# Editing an antibody Fv against the chromophore lyase CpcT

The starting design was an antibody Fv of 226 residues, modelled against the chromophore lyase CpcT/CpeT of *Paulinella chromatophora*.

Target sequence: MSASLSQLVHQLSARFNNQQQAFDNPPLYAHIVVNCRPLVHLLPGSLLIEQSYAMDPLKPYRIRVLRAQTRDEKLIIFSYSLSDEQKYWGSVYEPERMLKIEEKDLQAIEGCNYIVRKKNSNFIGEVEPGCRCLVDRKGVTTYIVSKFELTNKGEMRTLDRGHNPVTHEQLWGSLGGVFEFNRTTDFSKEIPYDWIEEWKK

Starting design: VH: QVQLVQSGSELKKPGASVKVSCKASGYTFTSYDMNWVRQAPGQGLEWMGWINPRTGDTTYAQGFTGRFVFSLDTSVSTAYLQISSLKAEDTAVYYCAREWFSGYEDFDYWGQGTLVTVSS VL: DIQLTQSPSFLSASVGDRVTITCRASQGIDYYLAWYQQKPGKAPKLLIYYASILQSGVPSRFSGSGSGTEFTLTISSLQPEDFATYYCQQYNNWPTFGGGTKVEIK

Predicted starting complex, target first:
Amino acid sequence: MSASLSQLVHQLSARFNNQQQAFDNPPLYAHIVVNCRPLVHLLPGSLLIEQSYAMDPLKPYRIRVLRAQTRDEKLIIFSYSLSDEQKYWGSVYEPERMLKIEEKDLQAIEGCNYIVRKKNSNFIGEVEPGCRCLVDRKGVTTYIVSKFELTNKGEMRTLDRGHNPVTHEQLWGSLGGVFEFNRTTDFSKEIPYDWIEEWKK
Amino acid sequence: QVQLVQSGSELKKPGASVKVSCKASGYTFTSYDMNWVRQAPGQGLEWMGWINPRTGDTTYAQGFTGRFVFSLDTSVSTAYLQISSLKAEDTAVYYCAREWFSGYEDFDYWGQGTLVTVSS
Amino acid sequence: DIQLTQSPSFLSASVGDRVTITCRASQGIDYYLAWYQQKPGKAPKLLIYYASILQSGVPSRFSGSGSGTEFTLTISSLQPEDFATYYCQQYNNWPTFGGGTKVEIK
Repeated sequence: MSASLSQLVHQLSARFNNQQQAFDNPPLYAHIVVNCRPLVHLLPGSLLIEQSYAMDPLKPYRIRVLRAQTRDEKLIIFSYSLSDEQKYWGSVYEPERMLKIEEKDLQAIEGCNYIVRKKNSNFIGEVEPGCRCLVDRKGVTTYIVSKFELTNKGEMRTLDRGHNPVTHEQLWGSLGGVFEFNRTTDFSKEIPYDWIEEWKK
Repeated sequence: QVQLVQSGSELKKPGASVKVSCKASGYTFTSYDMNWVRQAPGQGLEWMGWINPRTGDTTYAQGFTGRFVFSLDTSVSTAYLQISSLKAEDTAVYYCAREWFSGYEDFDYWGQGTLVTVSS
Repeated sequence: DIQLTQSPSFLSASVGDRVTITCRASQGIDYYLAWYQQKPGKAPKLLIYYASILQSGVPSRFSGSGSGTEFTLTISSLQPEDFATYYCQQYNNWPTFGGGTKVEIK
């Protein structure tokens, strides 16, 4: 559904900040900034995402390229890693550096795509099933259980957990609840018009 | 850590009313929908509906759109189920259950249940 | 409404047995299915969500599989504490529950 795809990309294209949650609950929630910004020179739906602690915004703990698409009447966000991630840290703040990211720099991360549903005017995304999205953290391999929600009012809620691939025990991630972000900067005007026209076809 | 603690069992006569409480702790009350589930003696589970604690919006399953009212007091992180004009067939255990996100999800935490017995 | 049919409704098994419970949906629900365990006098406990993901604190002998309209819960080696009633629940739309499967000791 092209209208929902366009809406999803518009709502993703922002800087998000959980400042109120972090300041209201200092022992429970780290202060996180999430930047998600269109890669206008790449295939339609491509976004650079950088996740960082607010005190250290130029050293993200996670950098990825996302690509939102419709496949078989479903909304899917494909996940890509970047070759030489550290080279691109902070690019989300510098559009000229973002333009240096090329399609050849992207490697699909098998099992790490998000299946997206639209419910009550909100988008709900979940990492695809099969327990196949593997990440190494602190020397331990885990599979990721990850969910997000985007509201039509610019709110974003997230949950990320890592599980042992053999025992399925949770080894890391949110024990206190979901992270709750507000939209603090809008990047949706950067979405190329030709992406919107391509989705209408 | 997450807890849903319900009020105690109730013995009522037909025609009376009952109000069951569900007090939440260990999480941000307004971030998760609260659901009510009924289980008649010896029977399975039956979803009654939900209430959104951010907006107060309610949805009632078919068959629960009259005598059953969901409400909240966010200042004490408590959800309520009120049943009016009680009938014998309302005899059941009533559970509150937390939904992980807004919308239709699984129920990750449940209250201990409140037995409501309606007898003449 | 999406109707869920569980089978068997009743199962007798010994400690150490492999147990399989099925849940069939009246229409496609992708992977939006959860499994619960309920012991007498207790609230249901979430075991598995998104068809196959184990809830935190649930032993690894429990596993779920399936998609679309056919789903299974498997207990690889039944333990004494696993004697209970098991329910499936879909959340593709308004929640509905299966009728339950009671697992008893042989």

All structures and changes in binding described here were computed, not measured. Binder residues carry H: for the heavy chain or L: for the light chain, and target residues have no prefix. Numbering is sequential along each chain and follows no antibody scheme.

The Fv lay across target strands rich in charged side chains. In CDR-H3, H:W100 rested against K147 and L159, H:F101 spread over K147, F148, E149, R157 and V178, and H:E105 formed salt bridges with R117 and K147. On the light chain, L:Y32 met R117, L:Y50 covered E126 and P129, and L:D30 paired with K74.

Each mutant was built from and compared with the reference, the best design up to that point.

## 1. H:R54K and H:S102K

Predicted binding strength for the H:R54K, H:S102K mutant was lower than for the reference. H:R54 in CDR-H2 had only grazed E155, and H:S102 in CDR-H3 had brushed I124, E149 and R157. The mutant could not be placed reliably on the target, so no new contacts explained the loss. Both edits were dropped.

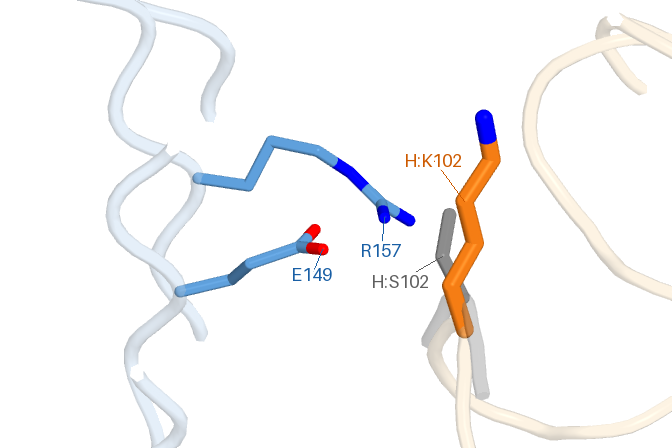
H:S102K beside E149 and R157, with the old side chain in gray, the new one in orange and target residues in blue. The close-ups each come from a single predicted structure, whose polar contacts are dashed; the text follows the consensus of the predictions, so the two can differ.

## 2. L:Y50H and L:I53T

After L:Y50H and L:I53T, the binder was predicted to bind more tightly. Both positions lay in CDR-L2. L:H50 kept a ring against P129 and formed a hydrogen bond to E126, which the tyrosine had simply leaned on. L:T53 gave up the isoleucine's contact with V145 and lightly touched C131 and Y143.

Either the new hydrogen bond or the smaller, more polar threonine could have helped. The pair was carried forward as the new reference.

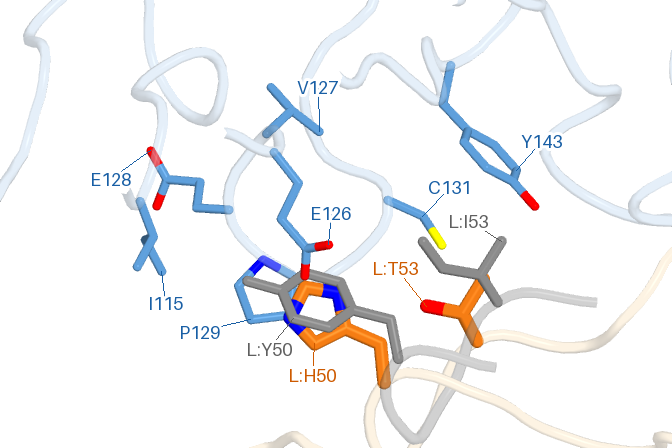
L:Y50H and L:I53T with target residues including E126, P129, C131 and Y143.

## 3. H:S31T and L:H50Y

Once H:S31T and L:H50Y were made, binding was expected to stay level with the reference. In CDR-H1, threonine reproduced the serine's contacts with R157, V178 and E180. L:Y50 traded the hydrogen bond to E126 for one to the V127 backbone and lay along E126, E128 and P129.

This patch apparently accepted either ring, which hinted, without proving it, that L:I53T had mattered in mutant 2. The reference was unchanged.

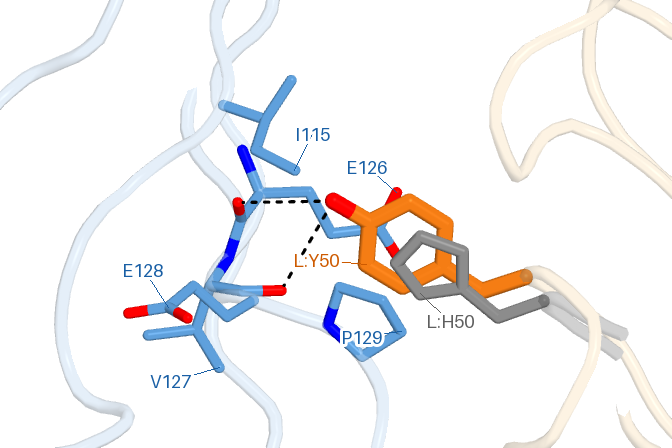
L:H50Y beside I115, E126, V127, E128 and P129.

## 4. H:D106W and L:Y32E

With H:D106W and L:Y32E, predicted binding went down. In CDR-L1, L:E32 replaced the tyrosine's hydrogen bond to R117 with salt bridges to R117 and K119. In CDR-H3, the aspartate had hardly reached K147, and the much larger H:W106 only skimmed K147 and E126.

Elsewhere, the salt bridge from L:D30 to K74 disappeared, as did hydrogen bonds from H:Y104 to R117 and from H:S31 to E180. Charges must shed water to pair, and the new pairs may not have repaid that cost and these losses. Neither edit was kept.

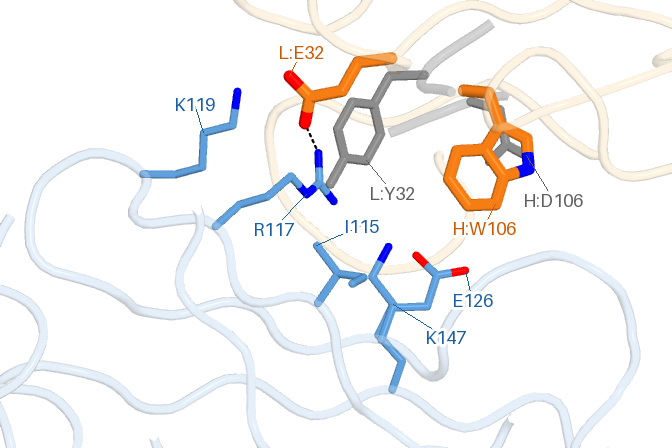
L:Y32E and H:D106W with I115, R117, K119, E126 and K147.

## 5. H:S102G

The modelled interface of H:S102G was about as favorable as that of the reference. The serine had held no stable contact, whereas the glycine formed a backbone hydrogen bond to K119. CDR-H1 gained contacts with G176 but lost some with V178 and E180, and H:Y104 left K119. Gains and losses plausibly cancelled, and the edit was set aside.

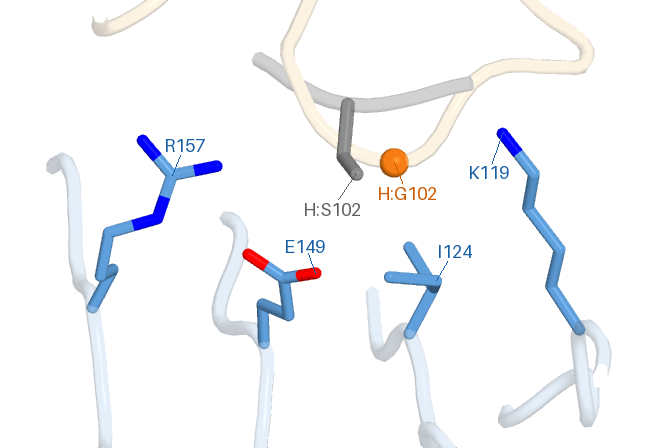
H:S102G with K119, I124, E149 and R157.

## 6. H:W100F

The next edit was H:W100F. It helped predicted binding greatly. Tryptophan had touched K147 and L159. Phenylalanine kept both, reached R157 and V178 as well, and made a backbone hydrogen bond to R157. Nearby, H:Y104 gained contact with I124.

The smaller ring probably fitted better among the nonpolar side chains of L159 and V178 and the long hydrocarbon stems of K147 and R157. As the only edit, it could be credited with the gain, and this mutant became the reference.

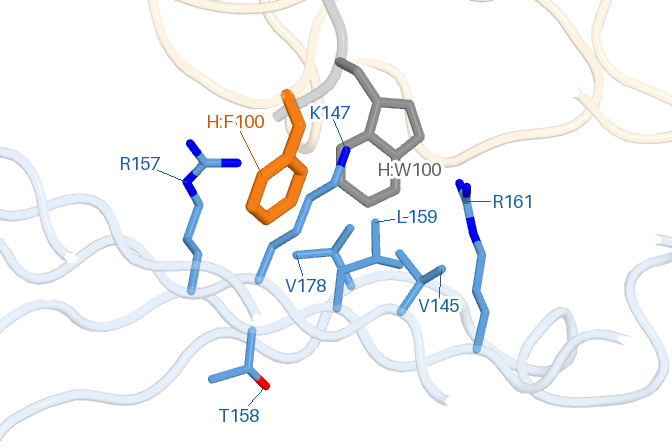
H:W100F among target residues including K147, R157, L159 and V178.

## 7. H:F101W, H:D106A and L:H50Y

Computed binding strength for H:F101W with H:D106A and L:H50Y was far lower than for the reference. H:F101 had sat against I124, K147 and F148. The tryptophan left I124 and spread as far as R157, L159 and V178, and the binder shifted on the target. Neither H:D106 nor H:A106 held a lasting contact, while L:Y50 hydrogen-bonded to the backbones of E126 and V127.

In this version of the loop, H:W101 may have competed for the surface used by H:F100, although its effect was not isolated. All three edits were discarded.

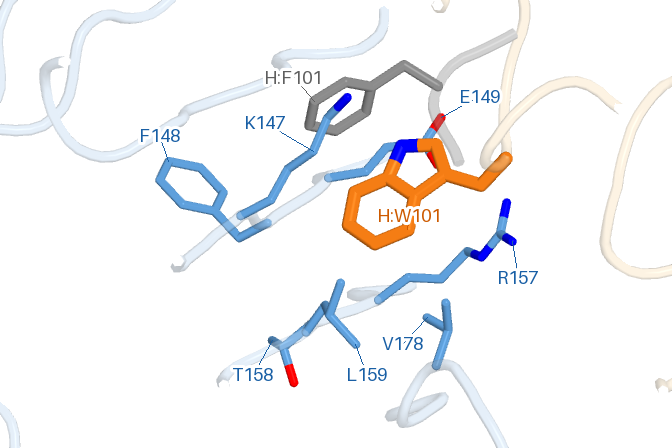
H:F101W with target residues including K147, F148, R157, L159 and V178.

## 8. H:F100D, H:F101W and L:H50Y

After H:F100D, H:F101W and L:H50Y, the binder was predicted to bind far more loosely. No dependable arrangement of the complex emerged, leaving the new contacts unknown. Exchanging the ring that covered L159 and V178 for a small charged group was a plausible cause, but the other two edits had also accompanied the large loss in mutant 7. The reference stood.

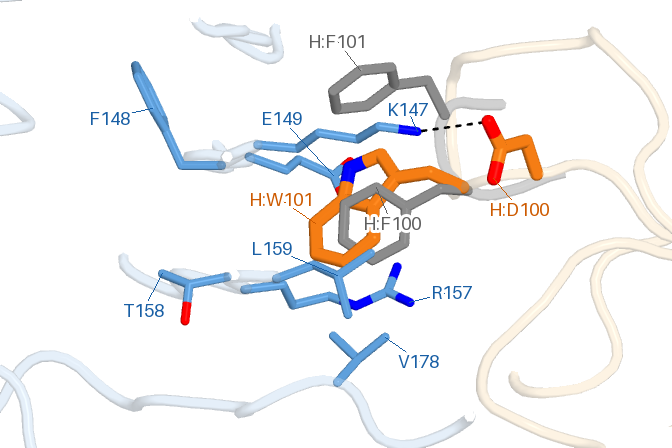
H:F100D and H:F101W with target residues including K147, R157, L159 and V178.

## 9. H:F100W, H:S102T and L:H50Y

Once H:F100W, H:S102T and L:H50Y were introduced, binding was expected to decrease sharply. H:W100 again touched only K147 and L159, forfeiting the phenylalanine's contacts with R157 and V178. H:T102 added glancing contacts with N122, I124 and E149, and L:Y50 lacked the histidine's hydrogen bond to E126.

The binder also moved, breaking a hydrogen bond between H:T28 and the target's Y29. Given mutant 6, the return to tryptophan was the likeliest cause of the loss. Nothing was carried forward.

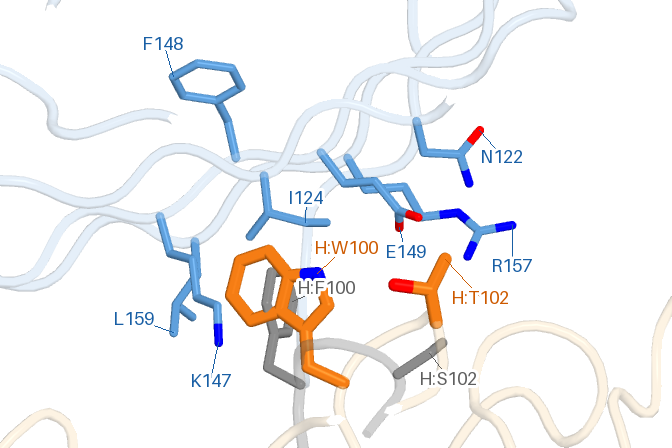
H:F100W and H:S102T with target residues including I124, K147, E149 and L159.

## 10. H:F100W and L:H50W

With H:F100W and L:H50W, modelled binding fell steeply. H:W100 met L159 and R161 but lost K147, R157 and V178, and the binder was again displaced. L:W50 covered I115, E126 and P129, hydrogen-bonding to the V127 backbone instead of E126. The result fitted a preference for phenylalanine at H:100 and left the effect of L:W50 uncertain. Both edits were dropped.

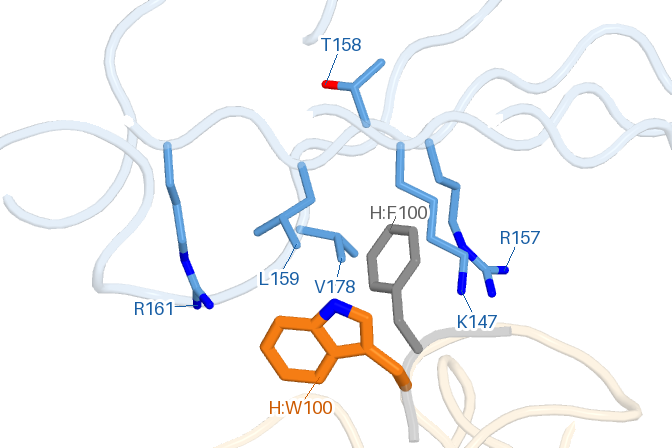
H:F100W with target residues including K147, R157, L159, R161 and V178.

## 11. H:F101M, L:Y32D, L:Y49W and L:L54Q

For H:F101M, L:Y32D, L:Y49W and L:L54Q together, predicted binding was far worse than that of the reference. The edits removed the ring lying on I124, K147 and F148, the tyrosine holding R117 and the leucine against H168. They also enlarged L:Y49, a framework residue just within reach of V145. The mutant's position on the target was too uncertain to show which change mattered, and none was kept.

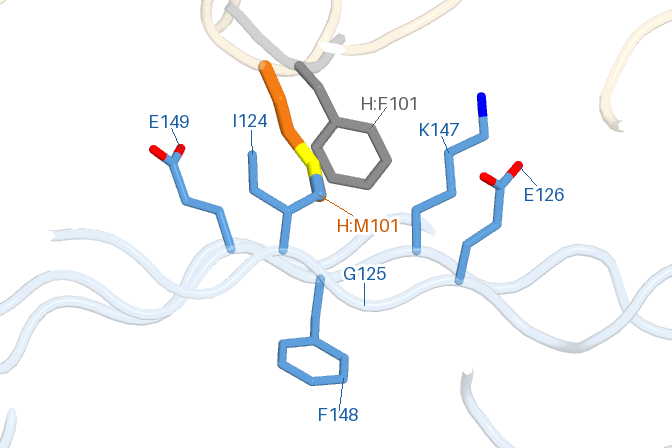
H:F101M with target residues including I124, K147 and F148.

## 12. H:E99G, H:F101W, H:S102P, H:D106E and L:H50Y

The next mutant combined H:E99G, H:F101W, H:S102P, H:D106E and L:H50Y. The combination helped predicted binding slightly. H:W101 kept the phenylalanine's contacts with I124 and K147, added G125 and E126, and hydrogen-bonded to the F148 backbone. Unlike in mutant 7, it stayed clear of R157, L159 and V178.

H:E106, one methylene longer than aspartate, reached K147 to form a salt bridge. L:Y50 sat as it had in mutant 3. Position H:99 had no persistent contact before or after, and H:P102 only brushed E149. Glycine frees a backbone and proline restricts it, so these two may have reshaped the loop to accommodate the tryptophan. All five edits entered the new reference, with their separate shares unknown.

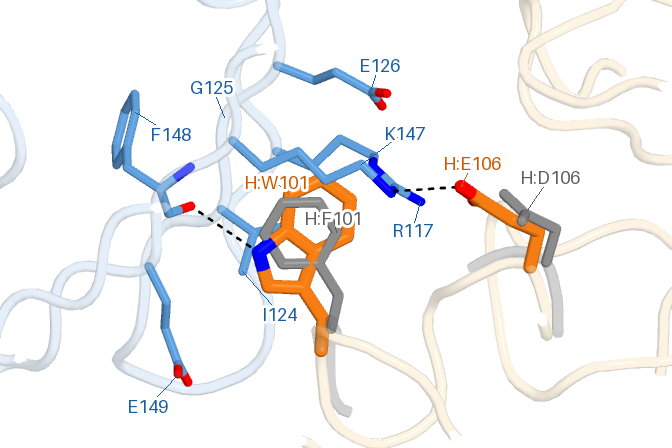
H:F101W and H:D106E with target residues including I124, G125, E126, K147 and F148.

## 13. H:Y109S

Predicted binding strength for H:Y109S seemed level with the reference. At this position, at the end of CDR-H3, neither side chain engaged the target steadily, which probably explained why losing a whole ring mattered so little. The tyrosine was retained.

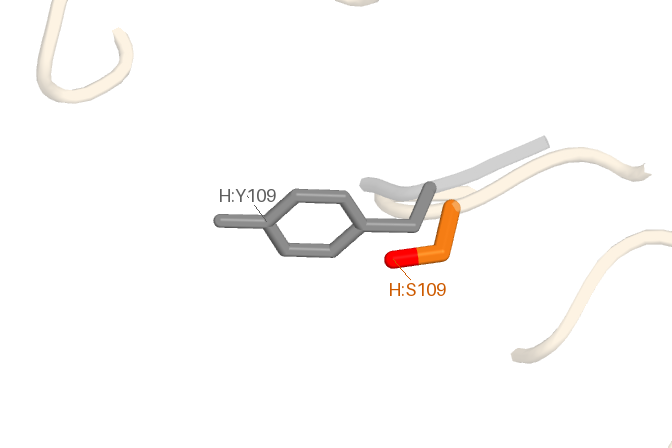
H:Y109S, with no target residue near enough to be drawn.

## 14. H:E105Y and H:Y109S

After H:E105Y and H:Y109S, the binder was expected to bind slightly more loosely. H:Y105 rested against K147 but could not replace the glutamate's salt bridge, and H:S31 lost its backbone hydrogen bond to R157. H:S109 still had no steady contact. Because H:Y109S alone had been neutral, H:E105Y was the probable cause. Neither edit was adopted.

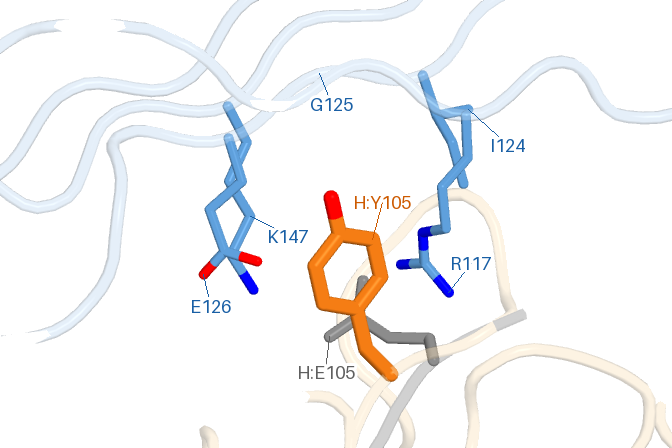
H:E105Y with R117, I124, G125, E126 and K147.

## The final design and what the target favored

Mutant 12 was the best design overall and was predicted to bind far better than the start, in a confidently modelled complex. It carried H:E99G, H:W100F, H:F101W, H:S102P, H:D106E and L:I53T, while L:50 had returned to tyrosine.

Final design: VH: QVQLVQSGSELKKPGASVKVSCKASGYTFTSYDMNWVRQAPGQGLEWMGWINPRTGDTTYAQGFTGRFVFSLDTSVSTAYLQISSLKAEDTAVYYCARGFWPGYEEFDYWGQGTLVTVSS VL: DIQLTQSPSFLSASVGDRVTITCRASQGIDYYLAWYQQKPGKAPKLLIYYASTLQSGVPSRFSGSGSGTEFTLTISSLQPEDFATYYCQQYNNWPTFGGGTKVEIK

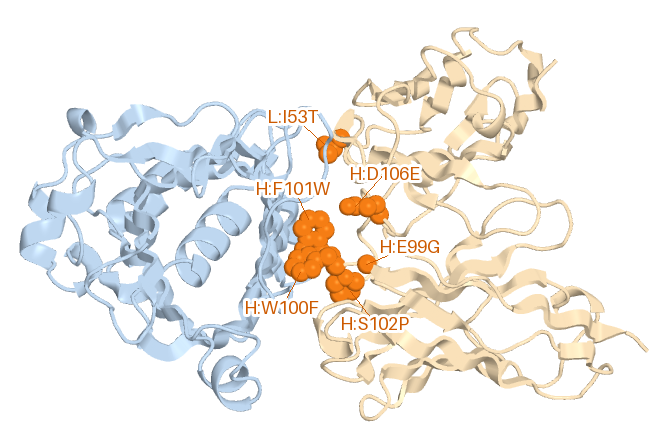
The whole final complex, with the target in pale blue, the binder in pale orange and side chains that differ from the start as orange spheres.

The predictions favored an interface carried by CDR-H3 around K147. The clearest preference was for phenylalanine at H:100, seated among K147, R157, L159 and V178. Beside it, H:101 suited an aromatic ring directed toward I124, with tryptophan favored only alongside other loop edits. Glutamates at H:105 and H:106 complemented the charge of K147. On the light chain, the favored designs kept tyrosine at L:32 against R117, histidine or tyrosine at L:50 against E126 and P129, and threonine at L:53.

The predictions argued against tryptophan at H:100 and, more mildly, against losing the charge at H:105. Aspartate at H:100 and acidic residues at L:32 also appeared unfavorable, though they were tested only with other edits. Larger side chains and extra salt bridges did not reliably improve predicted binding, especially when existing contacts were lost along the way.